Swaps in a minibinder against a putative transcriptional regulator

The binder covered a mixed surface on a putative transcriptional regulator from Alphaproteobacteria: greasy strand residues bordered by charged loops and the C-terminal tail. All structures and outcomes here were computed, and none was measured.

Target: MGEMRTLGADLRSLRKSRGLTLEEVSGRLGKSVGWLSQVERDLSTPEPQDLDRLSEIFGVPLSLVAVSDAPEAEDGRIVRKSARRAIGERVPGLDESLLSPDLTDDFEVLHSTFLPGSNRSDRVDRATSEVGVILSGKLDLWLGEDKFTVGEGDSFRIRDETLRWANPYDVPAVAIWVISPPVY

Starting binder, 67 residues: GMTEEEAEERADELREKVANVSESERKEVRDELKDLLRYARANGMSRSLINELQELLFVLIRIFYAR

Predicted starting complex, target first:
Amino acid sequence: MGEMRTLGADLRSLRKSRGLTLEEVSGRLGKSVGWLSQVERDLSTPEPQDLDRLSEIFGVPLSLVAVSDAPEAEDGRIVRKSARRAIGERVPGLDESLLSPDLTDDFEVLHSTFLPGSNRSDRVDRATSEVGVILSGKLDLWLGEDKFTVGEGDSFRIRDETLRWANPYDVPAVAIWVISPPVY
Amino acid sequence: GMTEEEAEERADELREKVANVSESERKEVRDELKDLLRYARANGMSRSLINELQELLFVLIRIFYAR
Repeated sequence: MGEMRTLGADLRSLRKSRGLTLEEVSGRLGKSVGWLSQVERDLSTPEPQDLDRLSEIFGVPLSLVAVSDAPEAEDGRIVRKSARRAIGERVPGLDESLLSPDLTDDFEVLHSTFLPGSNRSDRVDRATSEVGVILSGKLDLWLGEDKFTVGEGDSFRIRDETLRWANPYDVPAVAIWVISPPVY
Repeated sequence: GMTEEEAEERADELREKVANVSESERKEVRDELKDLLRYARANGMSRSLINELQELLFVLIRIFYAR
């Protein structure tokens, strides 16, 4: 039997392997037993913070719990929007997801959202070549000592120089960012 | 070449390394994971092994990100 792996099935297996009841886990989450039962049957989708709490309850990293159920033919080739791997906020106000289907490629592709008022004032010095494009909003970039403001449709390149950035504007900036070799 | 059983044993070793990786070891563990993942894909190894290797690599990826 080729049982399909789903988030709900994985969560149920983890719960059972720890000897935990629906009541115990849902109680820790502040959720009903019924809600957790629906999540385990793929009838409800947990919020990101619910997944964080489940990761802590089960003692496994969130990445292991939230693994995409990508079809075999898509593995390494296609990342659906709903299955993007979240990097999170490494800098306050910068929310990022990894778009790269194959983590072993010589480049990485990110979807980055820079909230109003966010910045990275410390210099980032990486041995990478990077290209980005602004999909919406505006972003201030310092490439070495030179400052630029880039907006919707503008592309930019960073190679062998430090980067600083800021969004001092009142709307989010959204960018696609390609980095080679990957920072990871 | 490496068998699937040997690749699974290596993946278990790498899981332990990822759990305890120091800053100085991160690049080596990353490179080993990438190499094993490429090898497993090229040789049509099981979906569970490939998924495990991707998850371990992603754990390290989150550590490497700084902007």

Each mutant was built on the incumbent, the best design so far, and compared with it. Swapped residues are always the binder's.

Given Lys34Tyr, Phe58Met and Tyr65Phe, predicted binding dropped sharply, and no reliable pose emerged. On helix 2, Lys34 had touched the target's Thr104 and Tyr184. On helix 3, Phe58 had lain against target Arg85, Ile87 and Leu98, while Tyr65, in the final loop, had hydrogen-bonded to target Glu108. No single swap could be blamed.

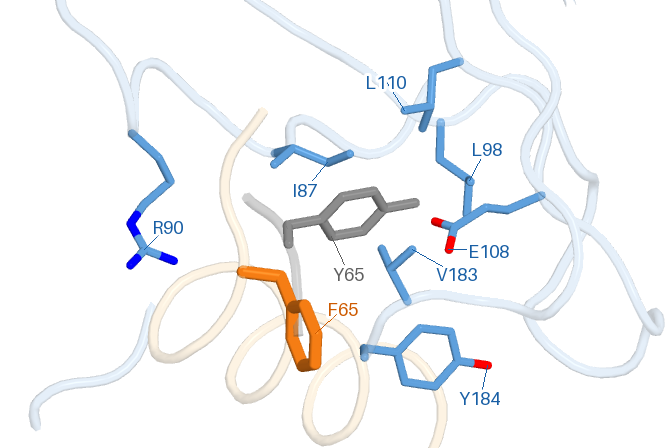
Tyr65Phe near target Ile87, Glu108 and Tyr184, with the old side chain gray, the new one orange and target residues blue. Each close-up shows one of several predicted models, with close polar atoms joined by dashes; some don't hold up in repeat predictions, and the text doesn't count them.

With Arg47Asn and Ile61Asp, the model suggested the binder may well bind far less avidly. It could not be placed with confidence. On helix 3, Arg47 had paired with the target's Asp75, and Ile61 had rested on target Leu103 and Tyr184. Losing a salt bridge and forcing a charge into a greasy contact were both plausible costs.

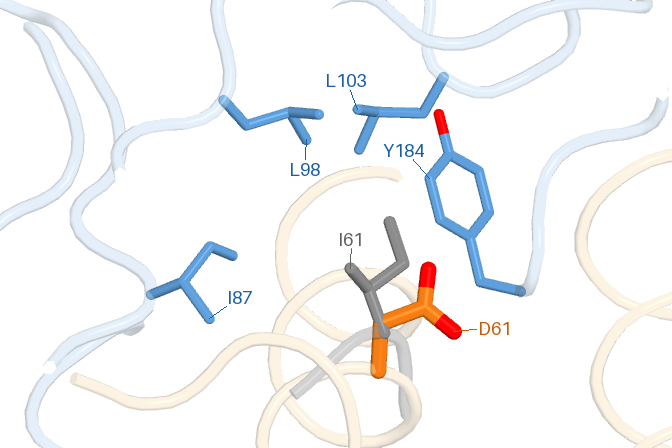
Ile61Asp overlaid on the earlier pose, near target Leu103 and Tyr184.

With Leu37Phe, Arg38Ala and Gln54Glu in place, the binder was predicted to underperform the incumbent badly. Leu37 and Arg38 had both leaned on the target's Thr104, and Gln54 had hydrogen-bonded to target Asp75. Reshaping the helix 2 face may have spoiled its fit, but no dependable pose was available to check.

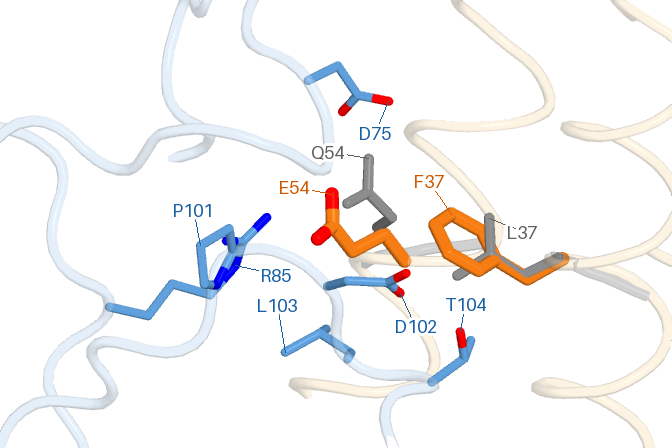
Gln54Glu and Leu37Phe overlaid on the earlier pose, near target Asp75, Asp102 and Thr104.

Following Arg38Ile, Gln54Asp and Ala66Gly, the binder was expected to bind about as strongly as before. Ile38 still covered the target's Thr104, without arginine's hydrogen bond. Asp54 traded a bond to target Asp75 for a salt bridge with target Arg85, and Gly66 lost a backbone bond to target Arg126. Gains and losses apparently balanced, and the incumbent stayed.

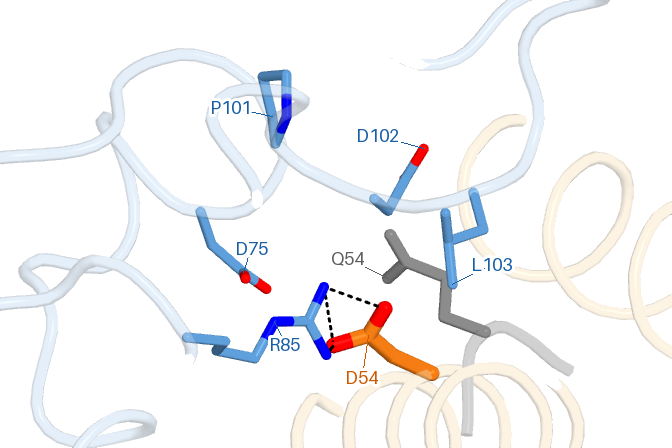
Gln54Asp near target Asp75 and Arg85.

With Asn51Tyr and Val59Ile, both on helix 3, computed binding improved. Asn51 had only grazed the target's Arg5, whereas the larger tyrosine settled against target Ser68. Ile59 found no lasting partner. The added packing may have helped, though neither swap was tested alone. This mutant became the incumbent.

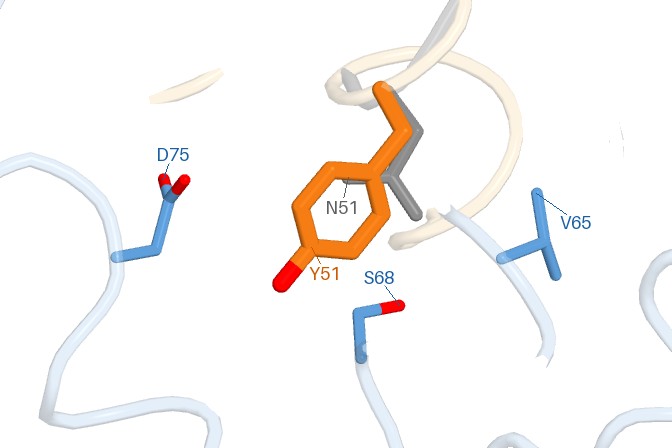
Asn51Tyr near target Ser68 and Asp75, with the old binder overlaid on the new pose.

Ile61Phe and Arg62Ile seemed, in the model, to leave affinity intact. In a shifted pose, Phe61 kept the target's Leu103 and Tyr184 and also reached its Ile87 and Glu108. Ile62 nestled against target Val60 and Ile87, where arginine had made little contact. Binder Lys34 lost its hold on target Tyr184, perhaps offsetting these gains. Neither swap was kept.

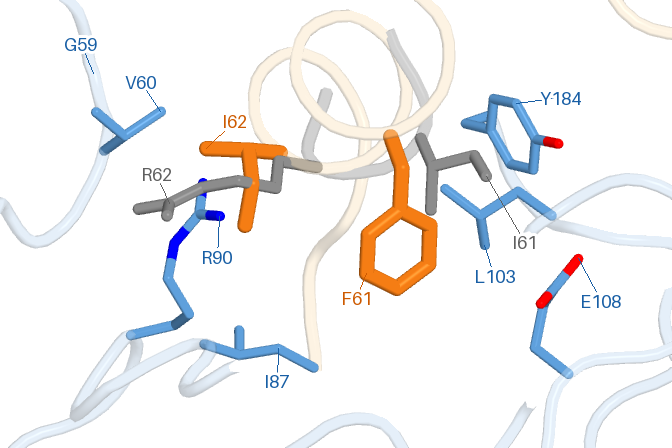
Ile61Phe and Arg62Ile near target Val60, Ile87 and Tyr184, with the old binder overlaid on the new pose.

Given Gln54Asp and Ile61Phe, predicted binding rose. The binder shifted, and Asp54 paired with the target's Arg85 and bonded to the backbone of target Leu103, despite the like charge of nearby target Asp102. The Phe61 ring spread across target Ile87, Glu108, Leu110, Val183 and Tyr184. Each swap had already appeared in a level mutant, so the benefit seemed to depend on context. Both were carried forward.

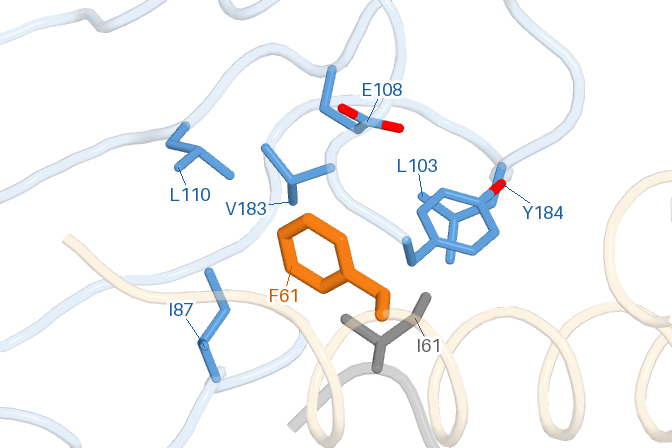
Ile61Phe among target Ile87, Leu110, Val183 and Tyr184.

With Arg30Leu, Arg38Gln and Leu60Asp, the prediction was for much less avid binding, with no trustworthy pose. Arg30, on helix 2, had lain along the target's terminal Tyr184 and bonded to its backbone, and Leu60 had touched the same residue. Arg38 had bonded to target Thr104. Leucine cannot supply arginine's hydrogen bond, and aspartate probably made a poor neighbor for the ring.

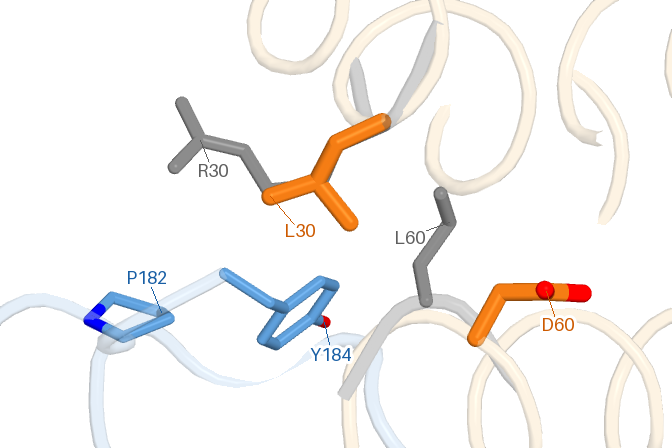
Arg30Leu and Leu60Asp overlaid on the earlier pose, near target Pro182 and Tyr184.

With Arg30Thr and Glu55Gly in place, the binder fell far short of the incumbent in the prediction. The pose moved, and Thr30 still touched the target's Tyr184 but no longer bonded to it. Gly55 gave up glutamate's packing on target Pro61 and Leu64, and may also have loosened helix 3.

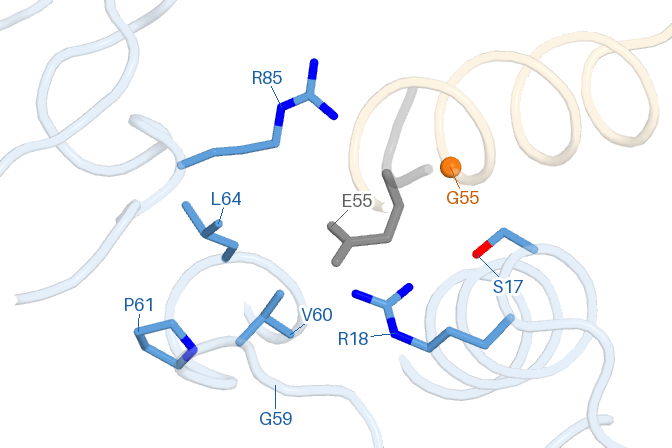
Glu55Gly near target Pro61 and Leu64.

Following Arg38Ile, Glu52Gln and Tyr65Arg, the binder was modelled to bind more strongly. Ile38 packed on the target's Thr104 instead of bonding to it, and Gln52 surrendered a salt bridge to target Arg18. Arg65 gave up tyrosine's broad greasy contact but formed salt bridges with target Glu96 and Glu108. That charge match was a likely contributor, though it was not isolated. All three swaps entered the incumbent.

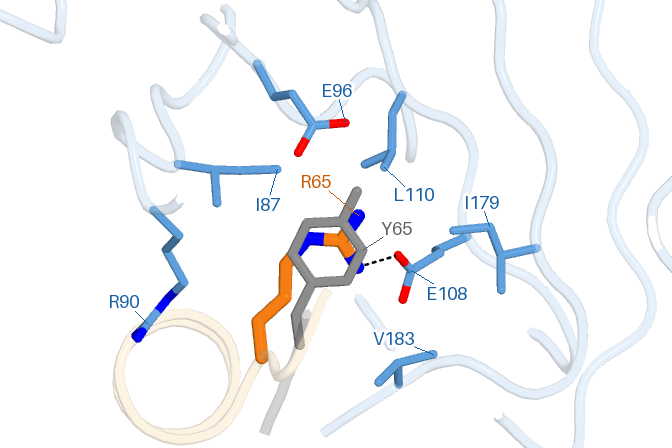
Tyr65Arg near target Glu96 and Glu108.

With Arg30Val and Leu60Trp, computed binding suffered greatly. Val30 touched the target's Tyr184 without the backbone hydrogen bond, the pose shifted, and bulky Trp60 only brushed that tyrosine, as leucine had. Every mutant lacking Arg30 had fared badly, which suggested the bond mattered, although each carried other swaps.

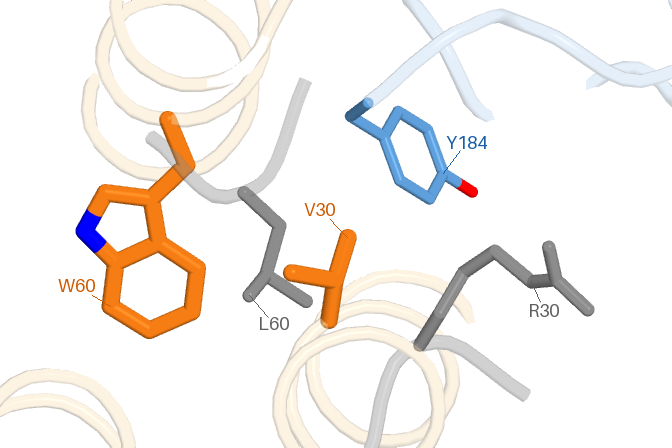
Arg30Val and Leu60Trp beside target Tyr184.

Leu37Asn, Arg62Ile and Arg67Lys seemed to diminish predicted affinity. Asn37 kept the target's Thr104 but lost leucine's contact with target Asp102, and in the shifted pose binder Lys34 lost its salt bridge to target Asp106. Ile62 met target Ile87, while Lys67 exchanged packing on target Arg126 for a backbone bond to target Arg120. A weaker grip by helix 2 was one possible cause.

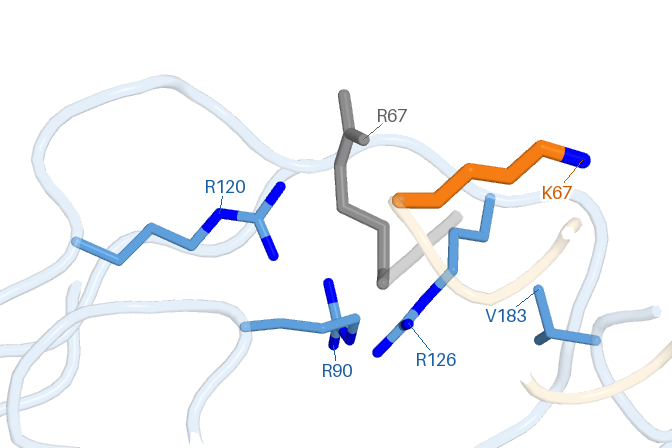
Arg67Lys near target Arg120 and Arg126, with the old binder overlaid on the new pose.

Given Asp54Pro and Leu57Ala, modelled binding dropped steeply, and the binder's placement became uncertain. Asp54 had paired with the target's Arg85, and Leu57 had packed against target Leu103 and Tyr184. Proline probably disturbed helix 3 besides removing the charge, and alanine was likely too short to replace leucine.

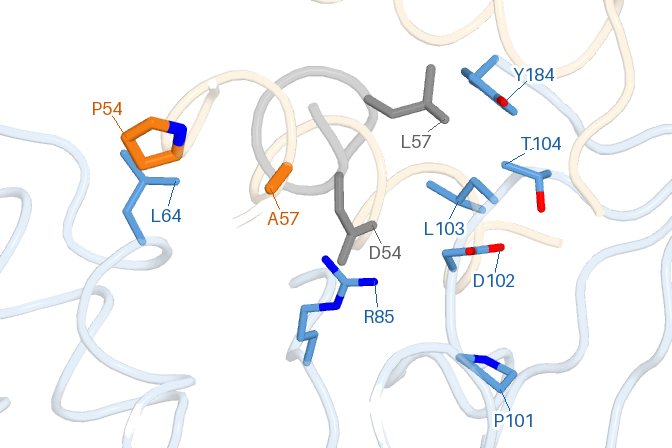
Asp54Pro and Leu57Ala overlaid on the earlier pose, near target Arg85, Leu103 and Tyr184.

With Tyr51Asp and Ile63Asp, the binder was expected to bind far less avidly, and no credible complex formed. Tyr51 had covered the target's Leu64 and Val67 and bonded to its Asp75, which an aspartate might repel. Ile63 had no stable target partner, so contacts could not explain its role.

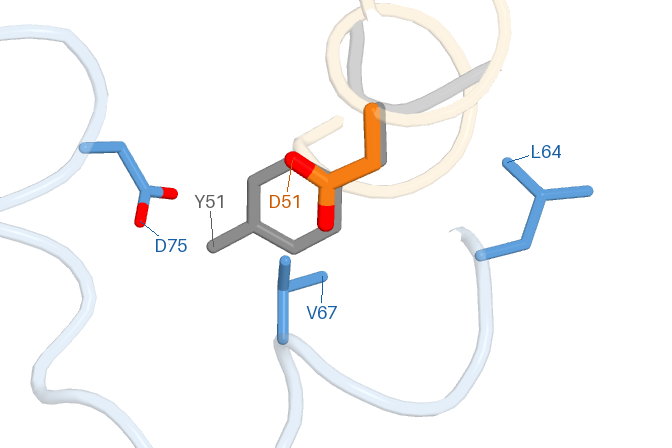
Tyr51Asp overlaid on the earlier pose, near target Leu64, Val67 and Asp75.

With Arg26His, Tyr51Gln and Arg62Ile in place, the binder was predicted to outperform the incumbent. His26, on helix 2, kept arginine's contact with the target's Tyr184. Gln51 only skimmed target Asp75, so the tyrosine was dispensable here. Ile62 packed against target Val60 and Ile87 and made a backbone bond to target Arg90. The pose shifted, bringing Arg15 of binder helix 1 onto target Ala9 and Asp10. Since Arg62Ile had also appeared in level and losing mutants, it could not take the credit alone. All three swaps were kept.

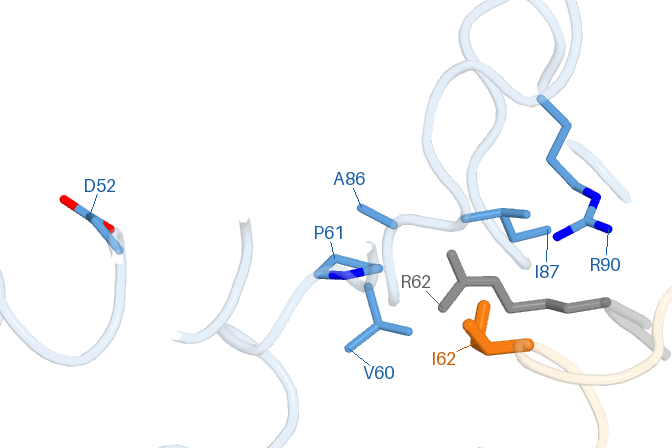
Arg62Ile near target Val60, Ile87 and Arg90.

That mutant was the best overall, with a confidently modelled interface and far better predicted binding than the start. It differed from the start by Arg26His, Arg38Ile, Asn51Gln, Glu52Gln, Gln54Asp, Val59Ile, Ile61Phe, Arg62Ile and Tyr65Arg.

Final binder: GMTEEEAEERADELREKVANVSESEHKEVRDELKDLLIYARANGMSRSLIQQLDELLFILFIIFRAR

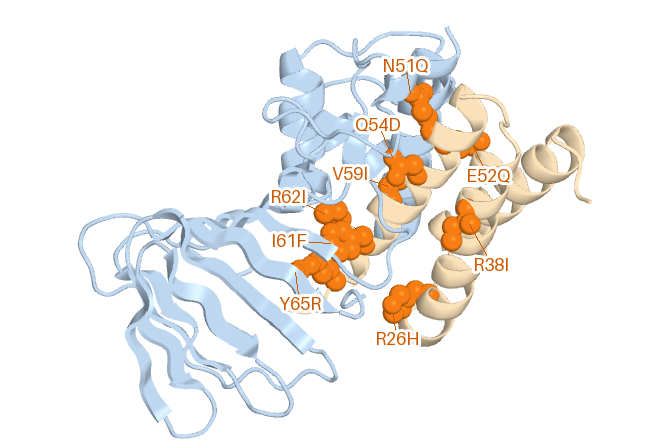
The final complex, with the target pale blue, the binder pale orange and side chains that differ from the start as orange spheres.

The predictions favored a hydrophobic face on helix 3, with Leu57, Phe58, Phe61 and Ile62 covering the target's Val60, Ile87, Leu98, Leu103 and Tyr184. On helix 2, they favored Arg30 bonding to target Tyr184, with Leu37 and Ile38 against target Thr104. Around this core they favored matched charges: binder Lys34 with target Asp106, Arg41 with target Asp102, Arg47 with target Asp75, Asp54 with target Arg85, and Arg65 with target Glu96 and Glu108. In the best design, helix 1 also reached the target's N-terminal helix.

The predictions disfavored mutants that replaced Arg30 or Leu37, put aspartate at binder positions 51, 60, 61 or 63, or placed proline or glycine within helix 3. Because swaps always came in groups, these preferences were inferred from combinations.